Mutating a minibinder against a GntR family regulator

The starting design is a 68-residue helical minibinder, and its target is a GntR family transcriptional regulator from Bacillota. All structures and binding outcomes here come from computation, not measurement.

Target sequence: MFFIDTLSEVPIYTQICNGIIKEIAEGNLKNGDELPSVRQLAKDFGINPMTVNKAYGILKSENIIEIDRRVGSIVYVRCTEKDIENIKENLQNLINEVKMRKLSKEFLIELIERSF

Starting binder sequence: SEVEEEFLRVLKRVAARLGEEIDENEYSEELLINYAIFALADRDELTEEEIEELERAADKVIEERRRQ

Predicted structure:
Amino acid sequence: MFFIDTLSEVPIYTQICNGIIKEIAEGNLKNGDELPSVRQLAKDFGINPMTVNKAYGILKSENIIEIDRRVGSIVYVRCTEKDIENIKENLQNLINEVKMRKLSKEFLIELIERSF
Amino acid sequence: SEVEEEFLRVLKRVAARLGEEIDENEYSEELLINYAIFALADRDELTEEEIEELERAADKVIEERRRQ
């Protein structure tokens, strides 16, 4: 389970997306696992169901979950060519920031190796 | 379209009964369709009439989008 911060400048739906992605990356959620219903999660966090709906919709559009009118939301991570291109773009943005700040290639490589 | 307008009417009526207000100008049609699917997945919160109306209206909008 992850926390949300209603006082943060980060939108709540982004925090929900990031939390679920982190749980999947850490192995706490796996393909086939069910997420809480939109209404239950909204109740648990004390937030508007439409905020949760937006987060789940983004996760669906990003090929992280599927939705089913009988089961609800199910973790189903896929990786399309579009997803790979998005990763490449994000990587380029990171590289540009590293260069702008005069950090070395070696710094970035070590950081990457340490993070996996 | 008339299919989209009917879907919005049904969805807004169901949401209002659940205590929720939907501003269609704030949300894309795709997000509103997802809300309907999530509501159907939580069908214990809906009446049989609401389920029938919402499934029919959602199916028509989904079908219309598929042809585009």

The binder lays its second helix across the target. Binder Leu31, Tyr35 and Phe38 gather around target Asn53, while binder Ile37, Leu40 and Ala41 meet a target loop at Arg69. Salt bridges flank this helix, from binder Glu20 to target Arg39 and from binder Asp59 to target Arg69. Each variant mutates the baseline, the best binder so far, and is compared with it.

What does Leu40 to Arg do in the second helix?

It is predicted to be very damaging. Leucine rests against target Arg69, whereas the variant cannot be placed reliably. Putting one positive side chain beside another is a plausible cause.

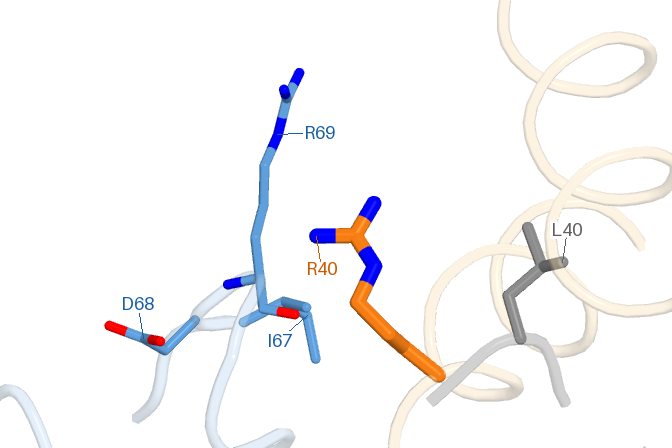
Leu40 to Arg near target Ile67, Asp68 and Arg69, with the old side chain gray, the new one orange and target residues blue. These views use one predicted model apiece and draw its polar contacts as dashes; the description keeps to bonds found in a majority of the models.

How do Leu18 to Asp and Ile37 to Tyr fare together?

Predicted affinity is lower. At the end of the first helix, Asp18 trades nonpolar contact with target Arg39 for a salt bridge. Tyr37 keeps isoleucine's contacts with target Ile67 and Arg69 and adds a hydrogen bond to the latter, while binder Leu31 loses touch with target Lys54. The new polar bonds may not repay the cost of shedding water.

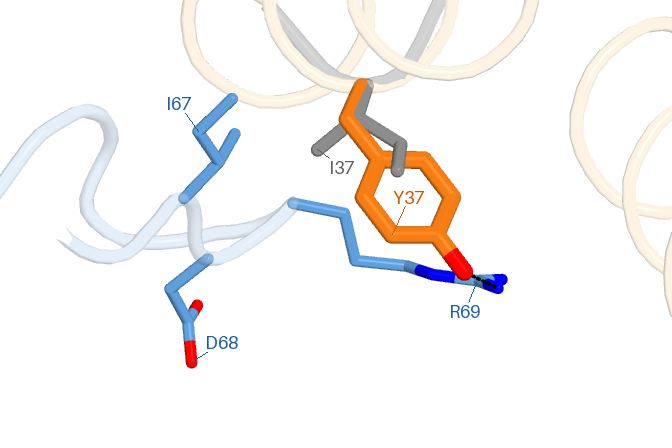
Ile37 to Tyr beside target Ile67, Asp68 and Arg69.

What about Leu32 to Met with Arg43 to Gln?

This variant is expected to be a much weaker binder, and its placement is uncertain. Leu32 only grazes target Met50, but Arg43, in the loop after the second helix, hydrogen-bonds to the backbone of target Arg69. Losing that bond might outweigh any relief of repulsion from target Arg70, though neither mutation is isolated.

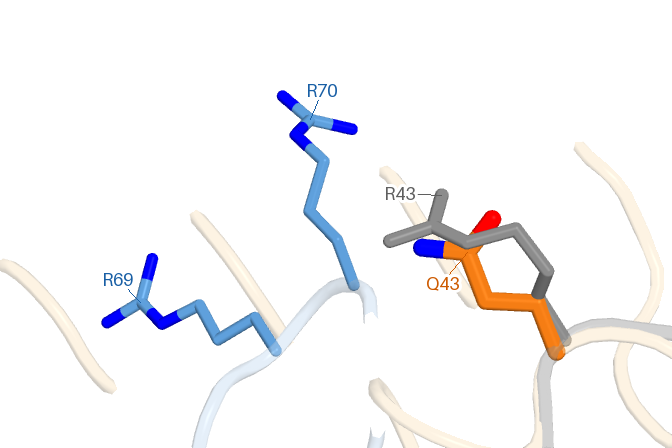
Arg43 to Gln with target Arg69 and Arg70.

What follows from Ala41 to Gly?

The mutation is computed to be highly unfavorable, leaving no dependable model of the complex. Ala41 sits against target Arg69, and their backbones share a hydrogen bond. Glycine removes the methyl group and may loosen the helix end that positions this bond.

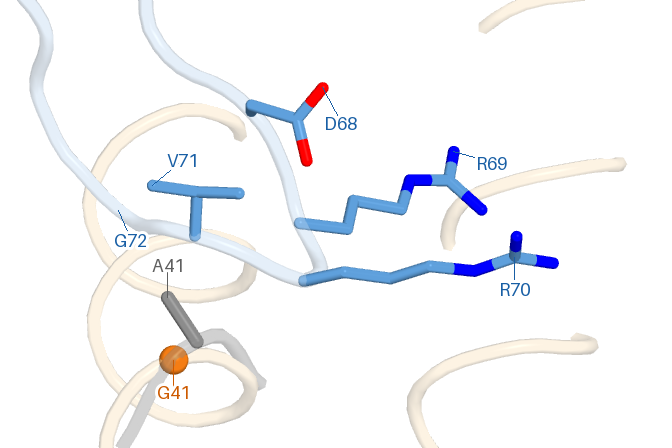
Ala41 to Gly beside target Asp68 through Gly72.

Where do the loop mutations Glu26 to Asp and Arg43 to Glu lead?

They are predicted to weaken binding. Position 26 makes no lasting target contact either way. Glu43 gives up the bond to target Arg69 for a salt bridge with target Arg39, and the binder shifts. Its Tyr35 and Phe38 gain contacts, but its Leu18, Glu20 and Ile37 each lose one.

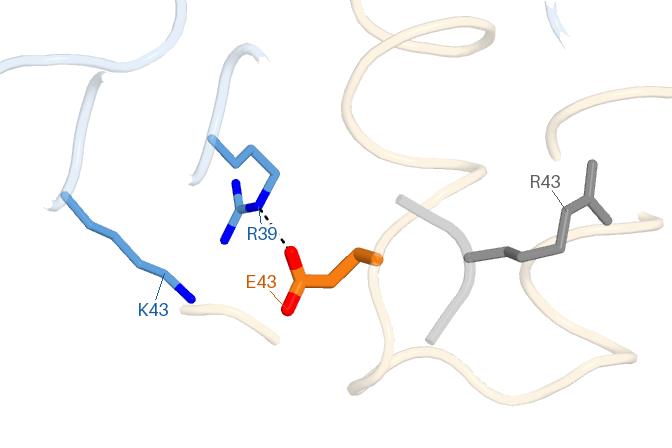
Arg43 to Glu with target Arg39 and Lys43, the old binder laid onto the new pose.

And Arg43 to Glu paired with Glu55 to Leu?

Predicted affinity falls, with no trustworthy binding geometry. Glu55, in the third helix, only brushes target Arg69, but leucine removes a negative charge near it. Arginine at binder position 43 may also matter despite its like-charged neighbor, since every replacement comes with a loss.

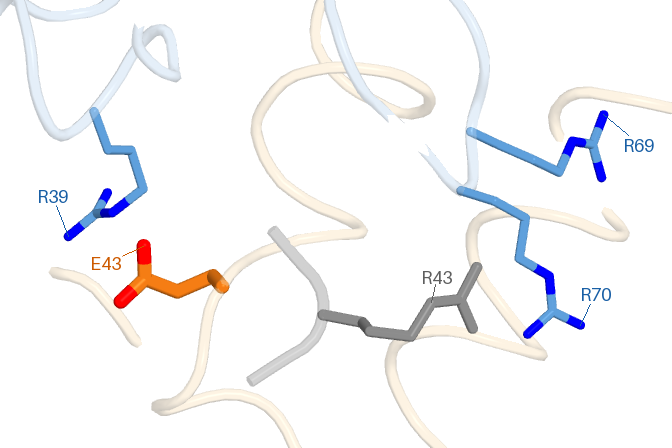
Arg43 to Glu with target Arg39, Arg69 and Arg70, the variant laid onto the baseline pose.

What is the effect of Glu20 to Lys with Leu40 to Phe?

The pair is predicted to be severely damaging, and no convincing pose emerges. Lysine puts a positive charge where glutamate pairs with target Arg39, and phenylalanine may be too bulky for leucine's place by target Arg69. Either could be responsible.

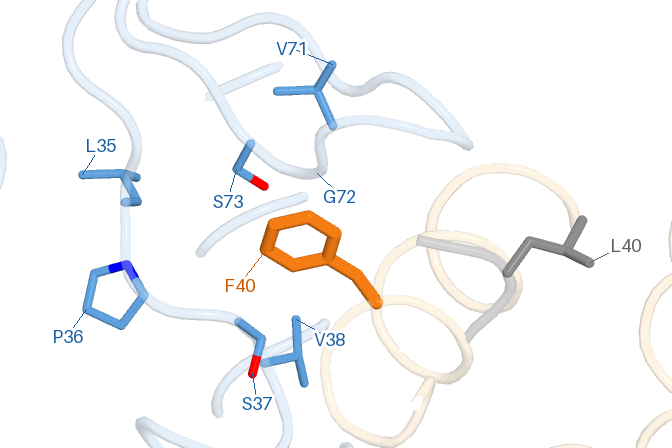
Leu40 to Phe near target Leu35 through Val38 and Val71 through Ser73, the variant laid onto the baseline pose.

How does the binder take Asn34 to Asp and Ala41 to Ser?

They are predicted to be tolerated, with little change, so the baseline stays. Position 34, in the second helix, swaps contact with target Ile67 for a salt bridge to target Lys60. Ser41 retains alanine's contact and backbone bond with target Arg69, suggesting that a small side chain suffices.

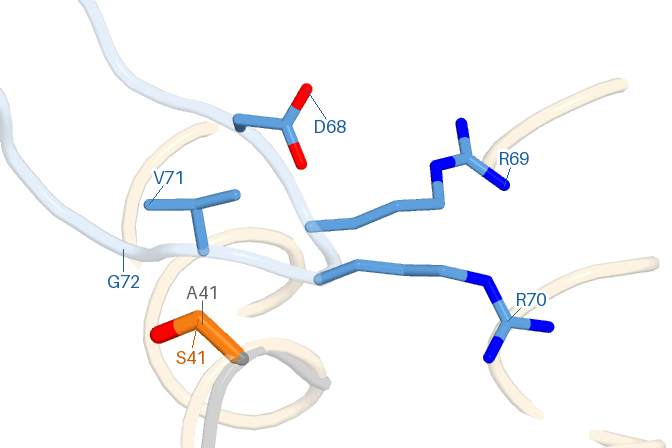
Ala41 to Ser beside target Asp68 through Gly72.

What happens with Glu20 to Ser and Phe38 to Asn?

They are predicted to strengthen binding and become the baseline. Ser20 gives up the salt bridge to target Arg39 and only skims target Pro49, while binder Leu18 gains a backbone hydrogen bond with that arginine. Phe38 touches target Val38, Asn53, Tyr56 and Ile67; asparagine keeps the valine contact and hydrogen-bonds to target Ser73. This partly polar site may suit a small amide, though the credit cannot be divided.

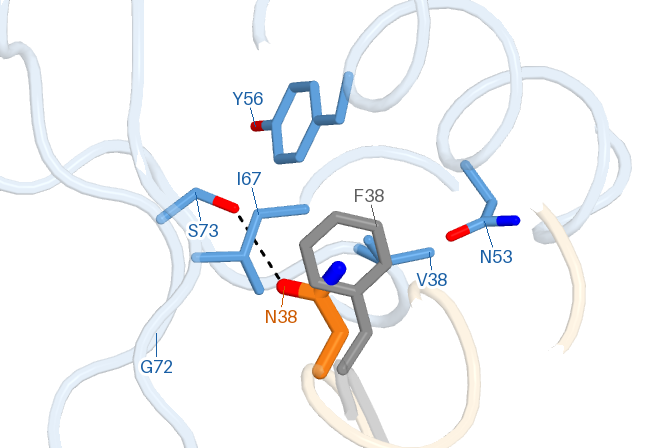
Phe38 to Asn among target Val38, Asn53, Tyr56, Ile67, Gly72 and Ser73.

What comes of Ser20 to Leu with Ala41 to Gln?

Predicted affinity is far lower, and the binder's position is unresolved. Both side chains grow, one near target Pro49 and one against target Arg69. Glutamine may crowd a backbone pairing that accommodates alanine and serine, but Leu20 could contribute.

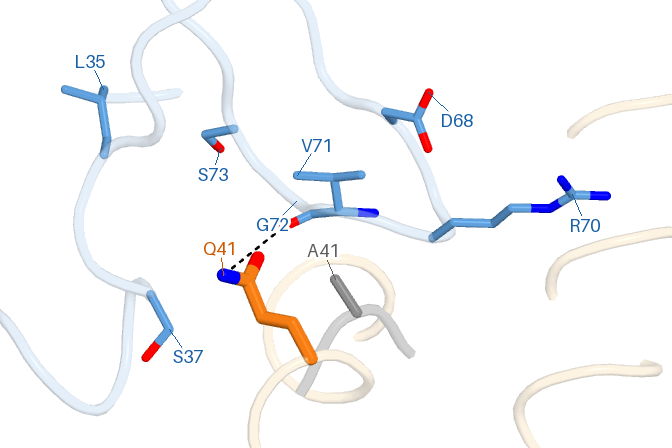
Ala41 to Gln near target Leu35, Ser37, Asp68 and Arg70 through Ser73.

How about Tyr35 to Ile with Leu40 to Ala?

This is computed to be strongly unfavorable, with no reliable docking. Tyr35 lies against target Met50 and Asn53, a surface that shorter, branched isoleucine may cover poorly. Leu40 touches target Arg69 only lightly in this baseline, but alanine could also reduce support within the binder.

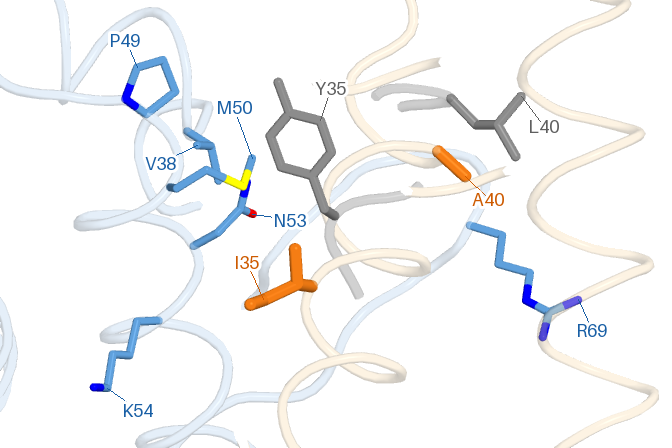
Tyr35 to Ile and Leu40 to Ala with target Val38, Pro49, Met50, Asn53, Lys54 and Arg69.

What does Glu30 to Arg do in the second helix?

It is predicted to weaken binding sharply, leaving the pose in doubt. Glu30 makes only marginal contact with target Lys60, so contacts alone explain little. Reversing the charge near that lysine may introduce repulsion.

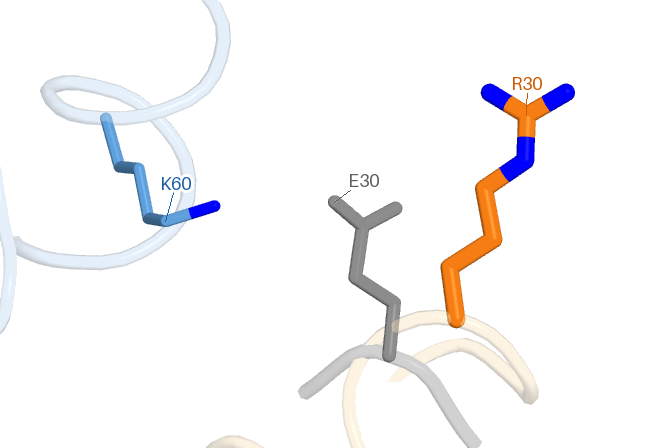
Glu30 to Arg near target Lys60, the variant laid onto the baseline pose.

How do Tyr35 to Ser and Asn38 to Leu turn out?

The variant is expected to be a far weaker binder and lacks a credible pose. Serine removes the ring that covers target Met50 and Asn53, and leucine cannot make asparagine's hydrogen bond to target Ser73. Either loss could matter.

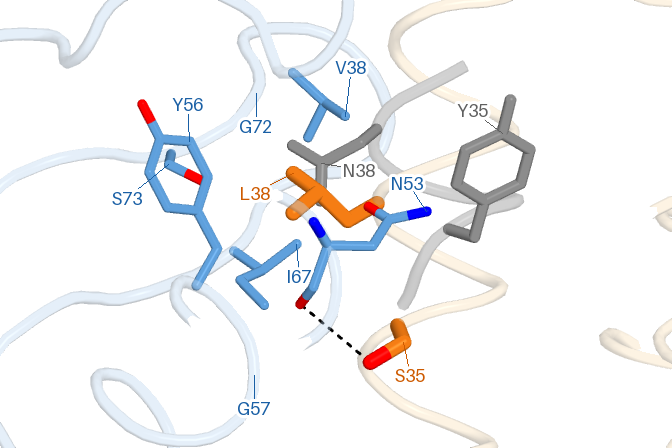
Asn38 to Leu and Tyr35 to Ser with target Val38, Asn53, Tyr56, Gly57, Ile67, Gly72 and Ser73.

And Leu18 to Ala with Asp59 to Glu?

Predicted affinity drops steeply, and the arrangement becomes uncertain. Alanine offers less surface to target Arg39. Glutamate keeps the charge at position 59, but its extra length might upset the salt bridge from the third helix to target Arg69.

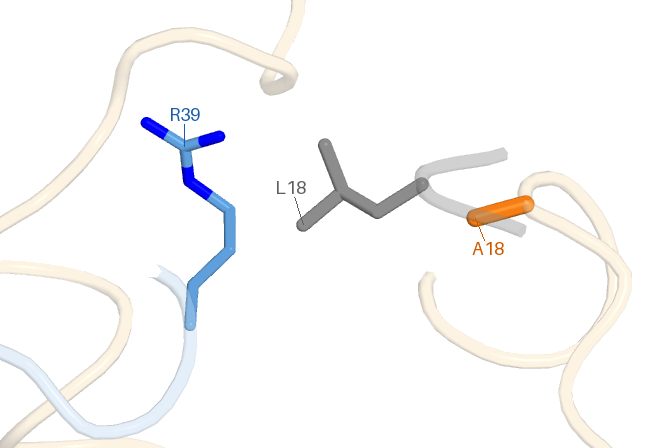
Leu18 to Ala beside target Arg39.

What results from Leu31 to Met and Asn34 to Leu?

The pair is predicted to be advantageous and is carried forward. Met31 keeps the backbone hydrogen bond with target Asn53 and reaches target Lys54. Leu34 touches target Asn53 as well as Ile67, so better nonpolar coverage may explain the gain. Binder Asn38 switches its hydrogen bond from target Ser73 to Asn53, binder Asp42 bonds to target Ser37, and binder Ile37 leaves target Ile67.

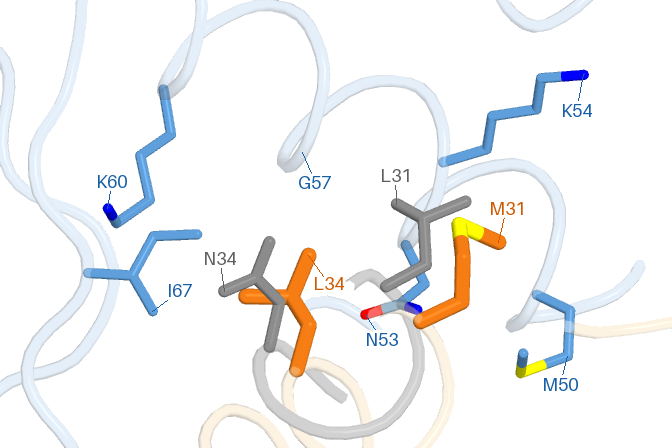
Asn34 to Leu and Leu31 to Met with target Met50, Asn53, Lys54, Gly57, Lys60 and Ile67.

What does Leu18 to Gln do?

It is computed to be favorable and joins the baseline. Both side chains lie against target Arg39 with the backbone hydrogen bond intact, so the contacts do not explain the gain. A long, neutral, polar side chain may simply suit this charged neighbor.

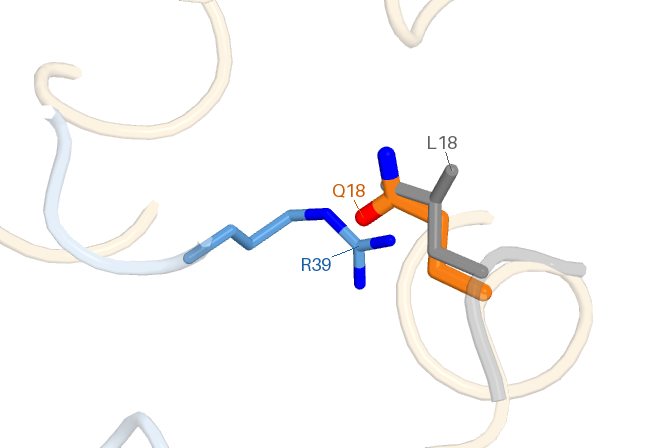
Leu18 to Gln beside target Arg39.

What if Gln18 to Leu and Ser20 to Glu restore the starting residues?

Predicted affinity is lower. Glu20 regains its salt bridge to target Arg39 and its contact with target Pro49, but position 18 loses its backbone bond. Binder Asp42 trades its hydrogen bond with target Ser37 for a salt bridge to Arg39, and binder Tyr35 leaves target Pro49. The added salt bridges apparently do not compensate.

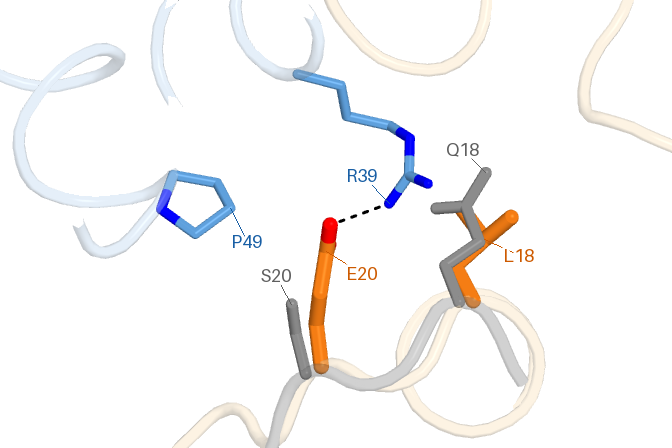
Ser20 to Glu and Gln18 to Leu with target Arg39 and Pro49.

How does Ser20 to Glu fare with Leu40 to Met?

The combination is predicted to be very damaging. Glu20 again pairs with target Arg39, and Met40 touches target Arg69 as leucine does. Binder Tyr35 moves from target Pro49 toward Val38, and binder Asn38 bonds to target Ser73 instead of Asn53. These modest shifts do not clearly account for so large a loss.

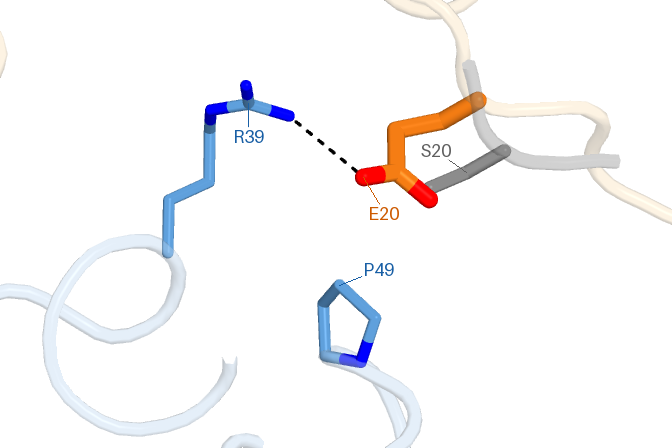
Ser20 to Glu with target Arg39 and Pro49.

Which design comes out best?

It is the one combining Leu18 to Gln, Glu20 to Ser, Leu31 to Met, Asn34 to Leu and Phe38 to Asn. Its predicted affinity is far higher than the starting design's, and its interface is modelled with confidence.

Final binder sequence: SEVEEEFLRVLKRVAARQGSEIDENEYSEEMLILYAINALADRDELTEEEIEELERAADKVIEERRRQ

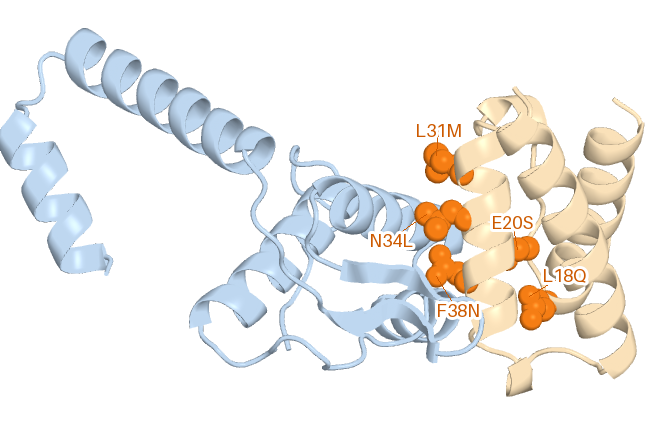
The final complex, with the target pale blue, the binder pale orange and side chains that differ from the start as orange spheres.

What does this target want from a binder?

The predictions favor a helix centered on target Asn53, with nonpolar Met31 and Leu34, aromatic Tyr35 and a small hydrogen-bonding Asn38. Around target Arg69, they favor leucine at binder position 40, alanine or perhaps serine at 41, and a salt bridge from Asp59. Binder Asp42 and Glu55 add polar links to target Ser37 and Arg70, and keeping Arg43 looks prudent. Near target Arg39, neutral Gln18 and small Ser20 are preferred.

The clearest things to avoid are arginine at binder positions 30 or 40 and glycine at 41. Paired mutations also caution against enlarging position 41 beyond serine or removing the ring at 35. Although the site is rich in positive charge, no variant that adds a salt bridge is predicted to bind more tightly than its baseline.